Interviewer: The target is an FHA domain-containing protein from Thermogemmatispora sp.

Target sequence: MHEQSTLIEAPAITEKAPSRQVPAQLVHLTTGEIFPLSRPEMIIGRRDPIRNLYPDISLADKMVGRRHACIRNRQGTFTIEDLHSRNRTRLNGNFLPPGQERSLKHGDILRFGNIEMRFELINGHQPSAQKKE

Starting minibinder: QYPEYADDEFRDLLEGGTEAEAREYDRDAMKNARENLAQNATEADRRDFAESDRLVEEAILRRFQ

The predicted pose of the binder on its target:
């Protein structure tokens, strides 16, 4: 274990092959931009630099609230929650009641304001997790 | 205290803006949702948004009346 574990702003080395696997991502369906879901809780919203508000996933659309929704990784199951956004979050075309978590499945379509994103599980199969003794 | 259903941008306008600004923000933010409610919403969705609209109106009146 390293004693120098304060990793603040470590510059990401751009690599062709990922050195760390992330378990899931969102894909912006209009631009193709990919947002890795690398933290246990990811806030989705519109950036507001004047108020120093920077969501984990920043969407540039005035119909997206500054803190619009949250995706959480709950022990390998991802959930989505609308954070009481004014125009709500849609999951596969249906409005989510604010404050209620719903599980996500690969291929689910999320809509935040006018922005549609696809939730994708990245296949991080444990190559040989079947070791029972 | 403002209703927890209101987003933080609306609450900022209630605290430091004008009634006209708060109403314009809400109208703009809800434009897409109102169009979709007219076409594809369930009754539960319509009820939820109607309650939200009522609470927003109450907050505006309480703040600026």

All structures and outcomes here are inferred from computer predictions, not measured.

How does changing the binder's asparagine 32 to aspartate and asparagine 36 to methionine alter recognition of the target?

Designer: Predicted recognition improves, and this becomes the baseline. On helix 2, position 32 trades a hydrogen bond to target Asn114 for salt bridges with target Arg90 and Arg111. Met36 still lies against target Phe95 but leaves Arg90. An acid plausibly suits the arginines and methionine the aromatic ring, though neither can be credited alone.

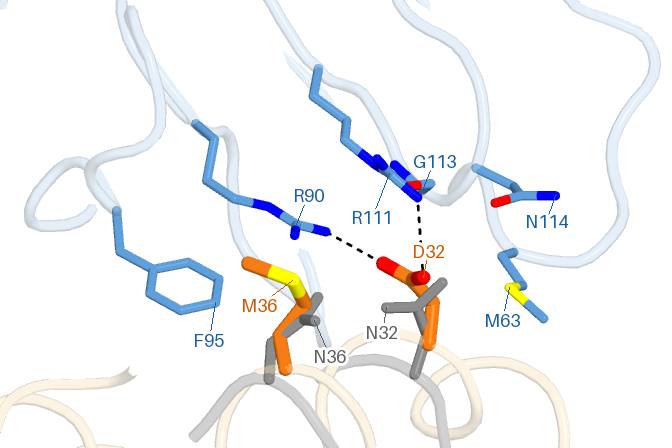
Asparagine 32 to aspartate and asparagine 36 to methionine (old gray, new orange), with target Arg90, Phe95 and Arg111 in blue. Throughout, dashed lines are the polar contacts of just the one model drawn; some don't hold up in repeat predictions, and the text doesn't count them.

Interviewer: If the baseline acquires glutamate 35 to isoleucine, which way does binding move?

Designer: Probably nowhere; the prediction is flat, so the baseline stays. Neither side chain at this helix 2 position holds a lasting target contact.

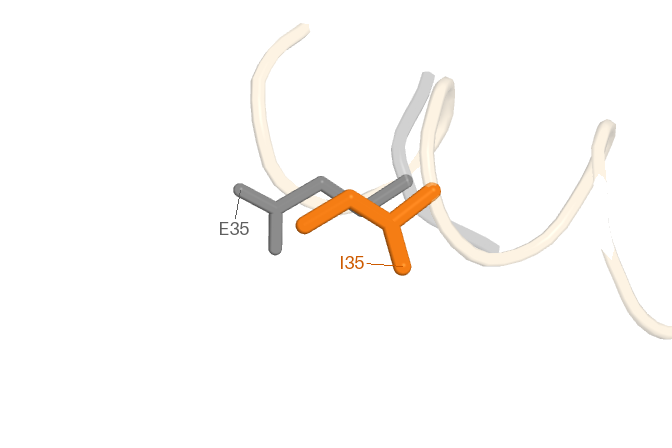
Glutamate 35 to isoleucine, with no target residue close enough to draw.

Interviewer: Better, worse or tie: aspartate 8 to asparagine with serine 52 to asparagine?

Designer: Far worse, by prediction, with no reliable placement of the binder. Asp8 on helix 1 has a salt bridge and backbone hydrogen bond to target Arg66, while Ser52 on helix 3 hydrogen-bonds to target Arg86. Losing the charge may matter, but either substitution could be responsible.

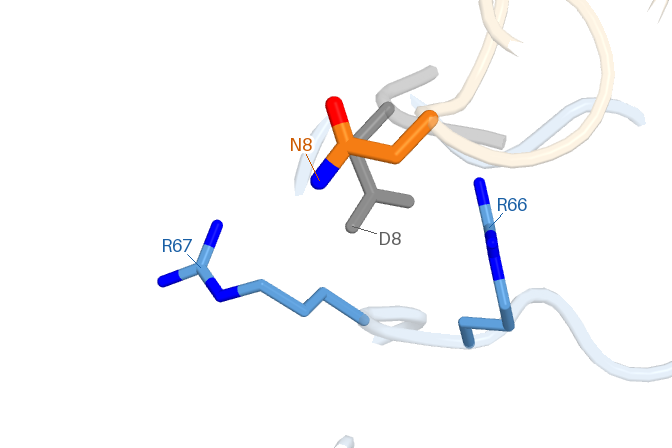
Aspartate 8 to asparagine, near target Arg66 and Arg67.

Interviewer: True or false: aspartate 12 to phenylalanine, aspartate 45 to serine and serine 52 to alanine together favor binding.

Designer: False; predicted binding falls sharply, and the pose is uncertain. In the baseline, Asp12 on helix 1 bridges target Arg51 and Arg66, and Asp45 on helix 3 rests against target Phe95. Phenylalanine cannot form those salt bridges, and alanine lacks serine's hydrogen-bonding hydroxyl.

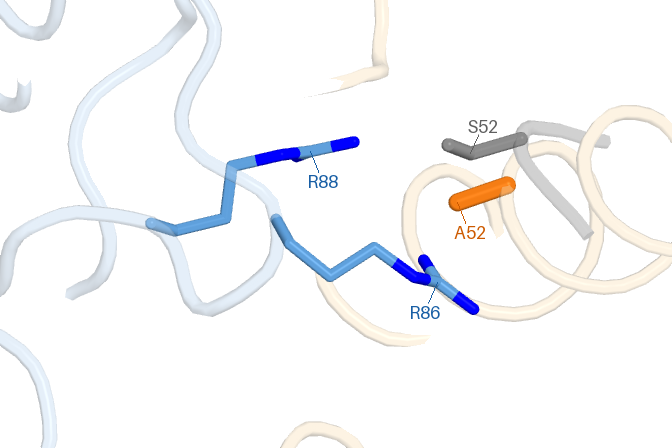
Serine 52 to alanine, near target Arg86 and Arg88.

Interviewer: Does aspartate 8 to glutamine with alanine 33 to threonine gain or lose affinity?

Designer: It loses predicted affinity. Gln8 keeps the backbone hydrogen bond to target Arg66 but not the salt bridge. On helix 2, Thr33 hydrogen-bonds to target Asn87, which alanine only grazes, while binder Asp32 leaves target Arg90 and Arg111 for Asn114. The new hydrogen bonds apparently don't repay the lost charge pairs.

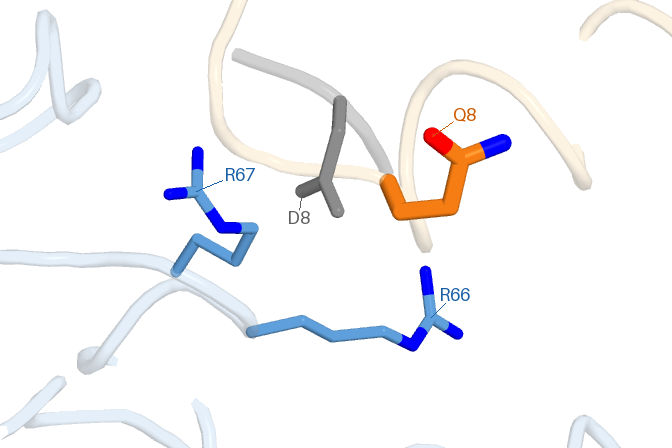
Aspartate 8 to glutamine, near target Arg66 and Arg67.

Interviewer: What does aspartate 53 to asparagine do to recognition?

Designer: Modelled recognition improves greatly, giving a new baseline. This helix 3 position gives up its salt bridge to target Arg86, as does binder Asp26, and the pose shifts. Binder Tyr25 now lies against that arginine, while binder Asp32 pairs with it and hydrogen-bonds to target Asn87. Removing one acid may free Arg86 for a better arrangement.

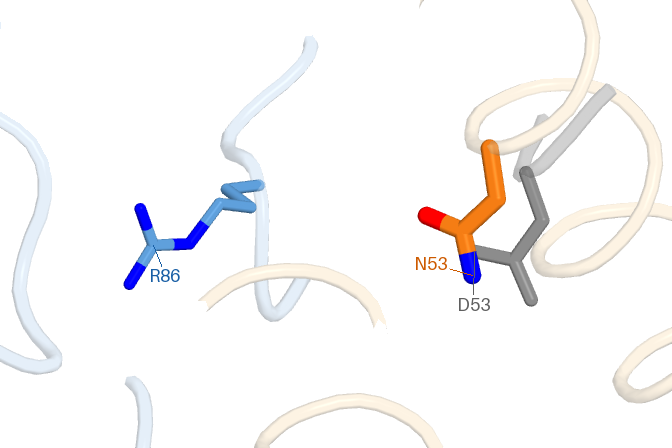
Aspartate 53 to asparagine, near target Arg86.

Interviewer: Suppose we add glutamate 9 to tryptophan and aspartate 32 to phenylalanine. Where does binding go?

Designer: Steeply downward in the prediction, with no dependable pose. Glu9 on helix 1 pairs with target Arg46, and Asp32 with target Arg86. Bulky, neutral rings can replace neither salt bridge.

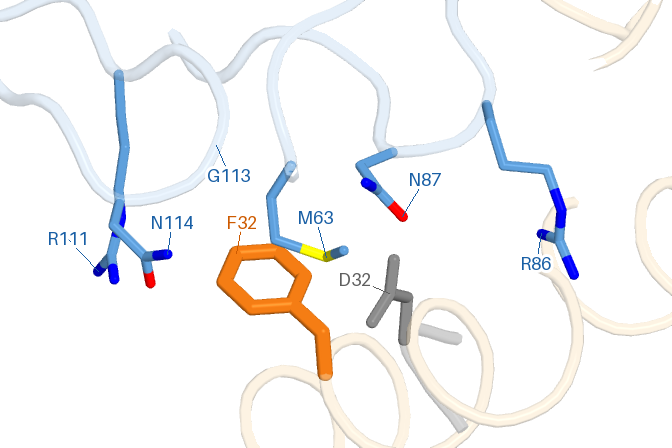
Aspartate 32 to phenylalanine, near target Met63, Arg86 and Asn87.

Interviewer: How would you tag glutamate 9 to aspartate, glutamate 24 to aspartate and methionine 36 to glutamate: better, worse or tie?

Designer: Much worse, as modelled. The shorter Asp9 keeps target Arg46 but stops touching Arg66, and position 24 on helix 2 has no stable contact either way. Met36 nestles against target Met63, Asn87 and Gly113, with a backbone hydrogen bond to Arg90; in a shifted pose, Glu36 meets target Phe95 instead. A charge may fit methionine's niche poorly.

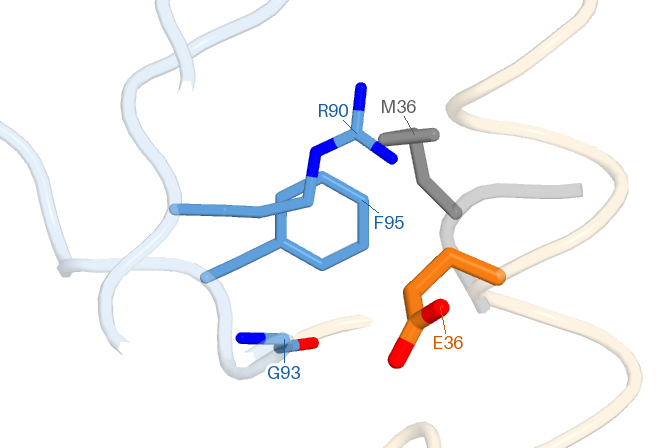
Methionine 36 to glutamate, near target Arg90 and Phe95, with the old binder overlaid on the new pose.

Interviewer: True or false: aspartate 32 to leucine alone favors binding.

Designer: False; it is predicted to disfavor binding strongly. Leucine still touches target Met63 and Asn87 and adds Gly113 and Asn114, but loses the Arg86 salt bridge and Asn87 hydrogen bond. This step suggests that extra packing cannot replace those polar contacts.

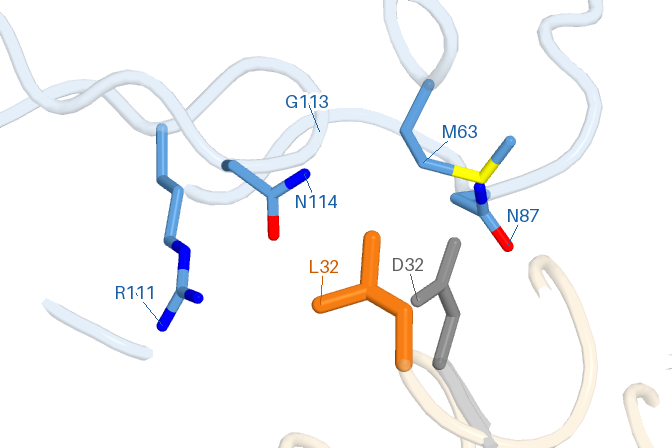
Aspartate 32 to leucine, near target Met63, Asn87 and Asn114, with the old binder overlaid on the new pose.

Interviewer: Is affinity gained or lost with tyrosine 5 to serine, asparagine 40 to valine and serine 52 to glutamine?

Designer: Much predicted affinity is lost. In the baseline's loops, Tyr5 brushes target His84 and Asn40 hydrogen-bonds to the backbone of target Gly93, while Ser52 on helix 3 now bonds to target Arg88. The variant has no trustworthy pose, so the cause stays open.

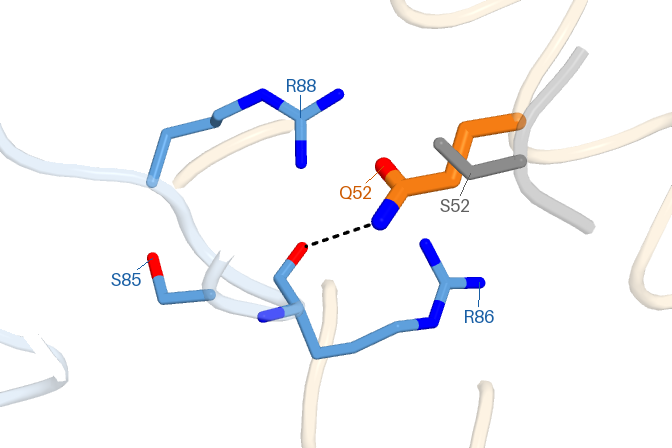
Serine 52 to glutamine, near target Ser85, Arg86 and Arg88.

Interviewer: How does recognition respond to glutamate 9 to aspartate, aspartate 32 to tyrosine and glutamine 39 to aspartate?

Designer: It worsens in the prediction, and the pose moves. Asp9 bridges target Arg46 and Arg66, but binder Asp8 loses its own bridge. Tyr32 bonds to the backbone of target Gly113 instead of engaging Arg86, and loop position 39 loses its hydrogen bonds to target Arg90 and Arg111. The losses seem to outweigh the gains.

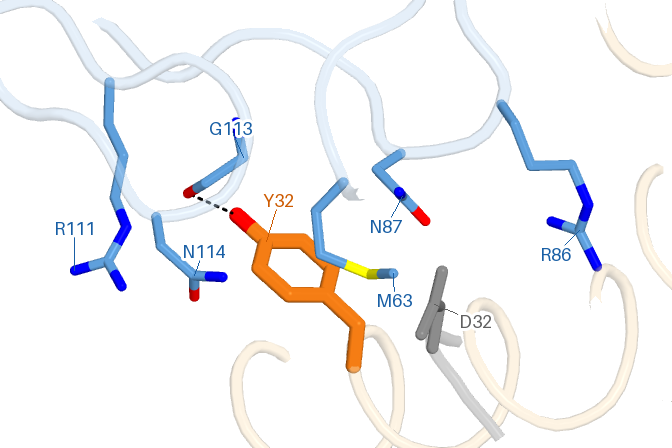
Aspartate 32 to tyrosine, near target Met63, Arg86, Asn87 and Gly113.

Interviewer: Imagine aspartate 28 to tryptophan, asparagine 40 to leucine and phenylalanine 49 to isoleucine. Which direction does binding take?

Designer: Far downward, by prediction, leaving the placement unresolved. Asp28 on helix 2 only skims target Arg86, but Phe49 on helix 3 sits against target Asn87, Arg88 and Phe95. Losing that ring could hurt, as could losing binder Asn40's hydrogen bond.

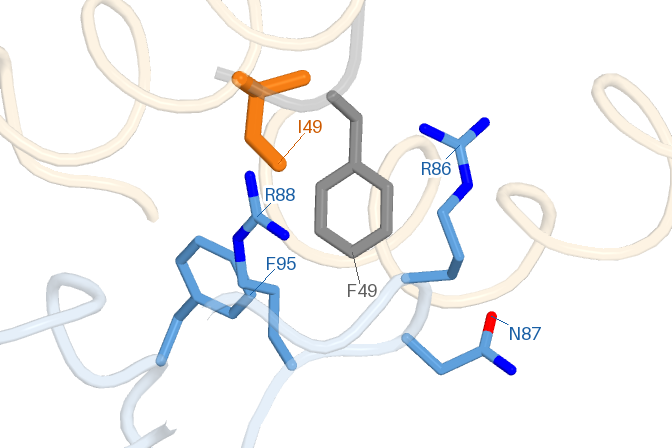
Phenylalanine 49 to isoleucine, near target Asn87, Arg88 and Phe95.

Interviewer: Aspartate 12 to asparagine: better, worse or tie?

Designer: Far worse in the prediction, with no convincing pose. Asparagine is nearly the same size but neutral, which points to the salt bridges with target Arg51 and Arg66 as an important anchor.

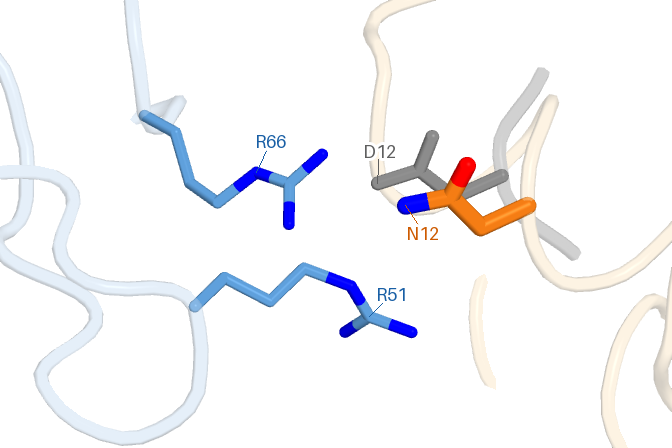
Aspartate 12 to asparagine, overlaid on the earlier pose near target Arg51 and Arg66.

Interviewer: True or false: binding benefits from aspartate 7 to glutamate, aspartate 45 to leucine and phenylalanine 49 to tryptophan.

Designer: False; expected binding drops heavily, and no clear pose emerges. Loop residue Asp7 makes only glancing contact with target His84 and Arg86, whereas binder Asp45 and Phe49 both meet target Phe95. Larger side chains might crowd that patch.

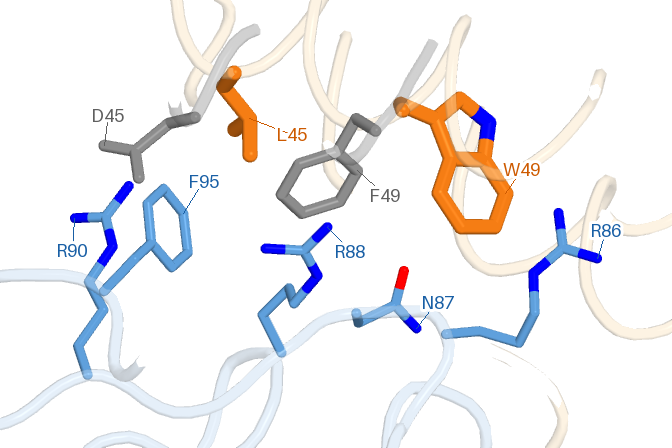
Phenylalanine 49 to tryptophan and aspartate 45 to leucine, near target Asn87, Arg88 and Phe95.

Interviewer: Do aspartate 26 to phenylalanine, lysine 31 to arginine and serine 52 to arginine raise or lower affinity?

Designer: They raise predicted affinity, and all three join the baseline. Positions 26 and 31 on helix 2 have no persistent target contact before or after. Position 52 exchanges its hydrogen bond to target Arg88 for one to the backbone of Arg86, and also lies against that residue. This may offset the like charge of nearby Arg88, although the step doesn't isolate it.

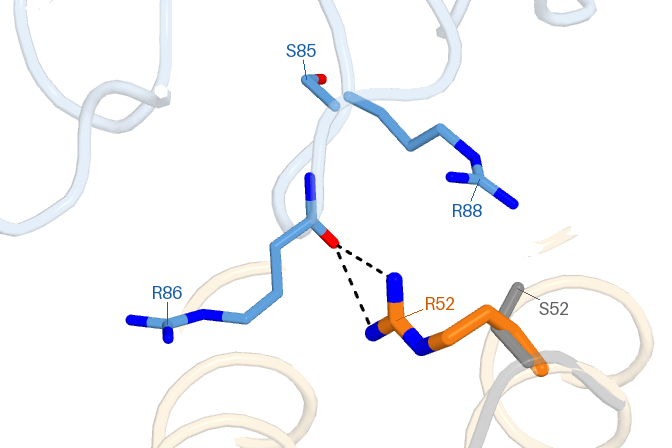
Serine 52 to arginine, near target Ser85, Arg86 and Arg88.

Interviewer: How does glutamate 35 to alanine affect recognition?

Designer: Predicted recognition is about unchanged, so the baseline stands. Glu35 now touches target Met63 and hydrogen-bonds to Asn114. Alanine does neither, suggesting those contacts add little.

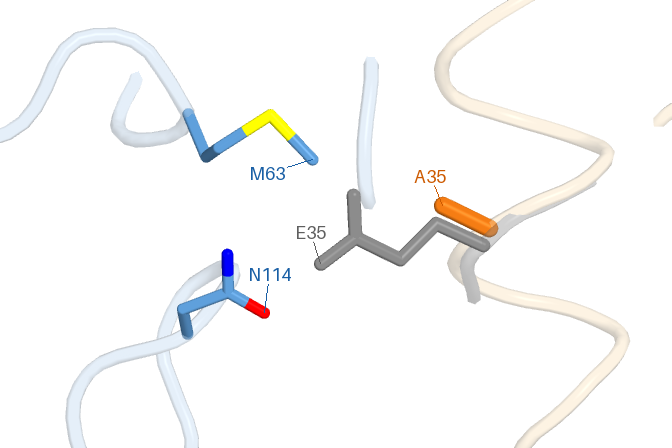
Glutamate 35 to alanine, near target Met63 and Asn114.

Interviewer: If the baseline takes aspartate 8 to glutamate, glutamate 9 to tyrosine and aspartate 48 to glutamate, where does binding head?

Designer: Sharply downward, as computed. Glu8 pairs with target Arg67 instead of Arg66, and Tyr9 still touches target Arg66 but loses the Arg46 salt bridge. On helix 3, Glu48 preserves the bridge to target Arg88, so the helix 1 substitutions look the likelier cause.

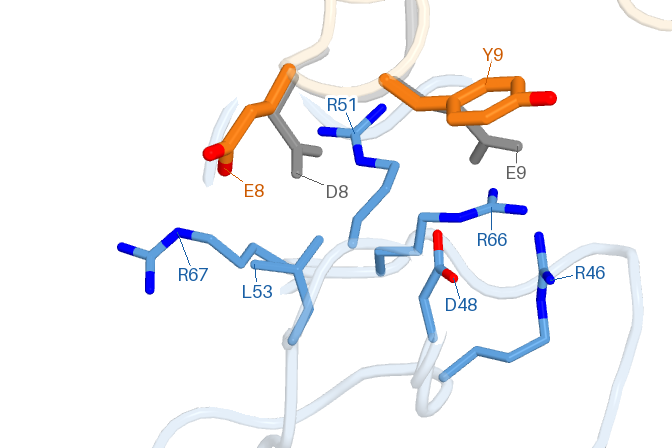
Aspartate 8 to glutamate and glutamate 9 to tyrosine, near target Arg46, Arg66 and Arg67.

Interviewer: Which design comes out best overall?

Designer: The one carrying Phe26, Arg31, Asp32, Met36, Arg52 and Asn53, which is predicted to bind far better than the start, with a confidently modelled interface.

Its sequence: QYPEYADDEFRDLLEGGTEAEAREYFRDAMRDAREMLAQNATEADRRDFAERNRLVEEAILRRFQ

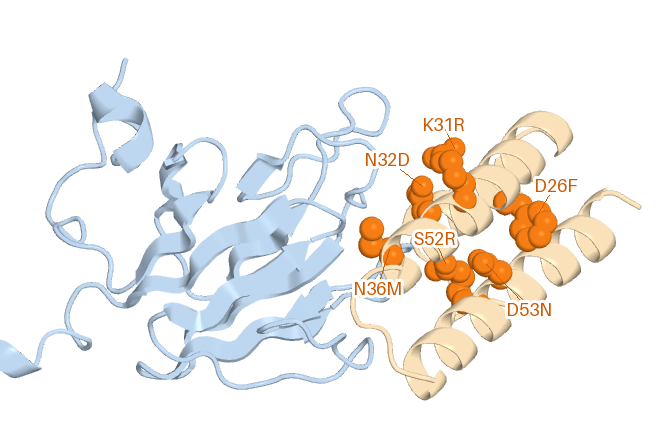
The final complex, with the target pale blue, the binder pale orange and substituted side chains as orange spheres.

Interviewer: What does this target want from a binder?

Designer: The predictions favor precisely placed acids facing its arginine-rich loops. Binder Asp8, Glu9 and Asp12 engage target Arg46, Arg51 and Arg66, binder Asp32 pairs with target Arg86, and binder Asp48 with target Arg88. The favored design also has hydrophobic Met36 and Phe49 around target Asn87, polar Gln39 and Asn40 by target Arg90, and Arg52 reaching the backbone of target Arg86.

More acid isn't always favored: binder position 53 does much better as neutral asparagine, and position 35 tolerates losing its charge. The predictions argue most directly against neutralizing Asp12 or making Asp32 hydrophobic. Disturbing binder Asp8, Glu9 or Phe49, or putting an acid at 36, also looks risky, though that evidence comes only from combined substitutions.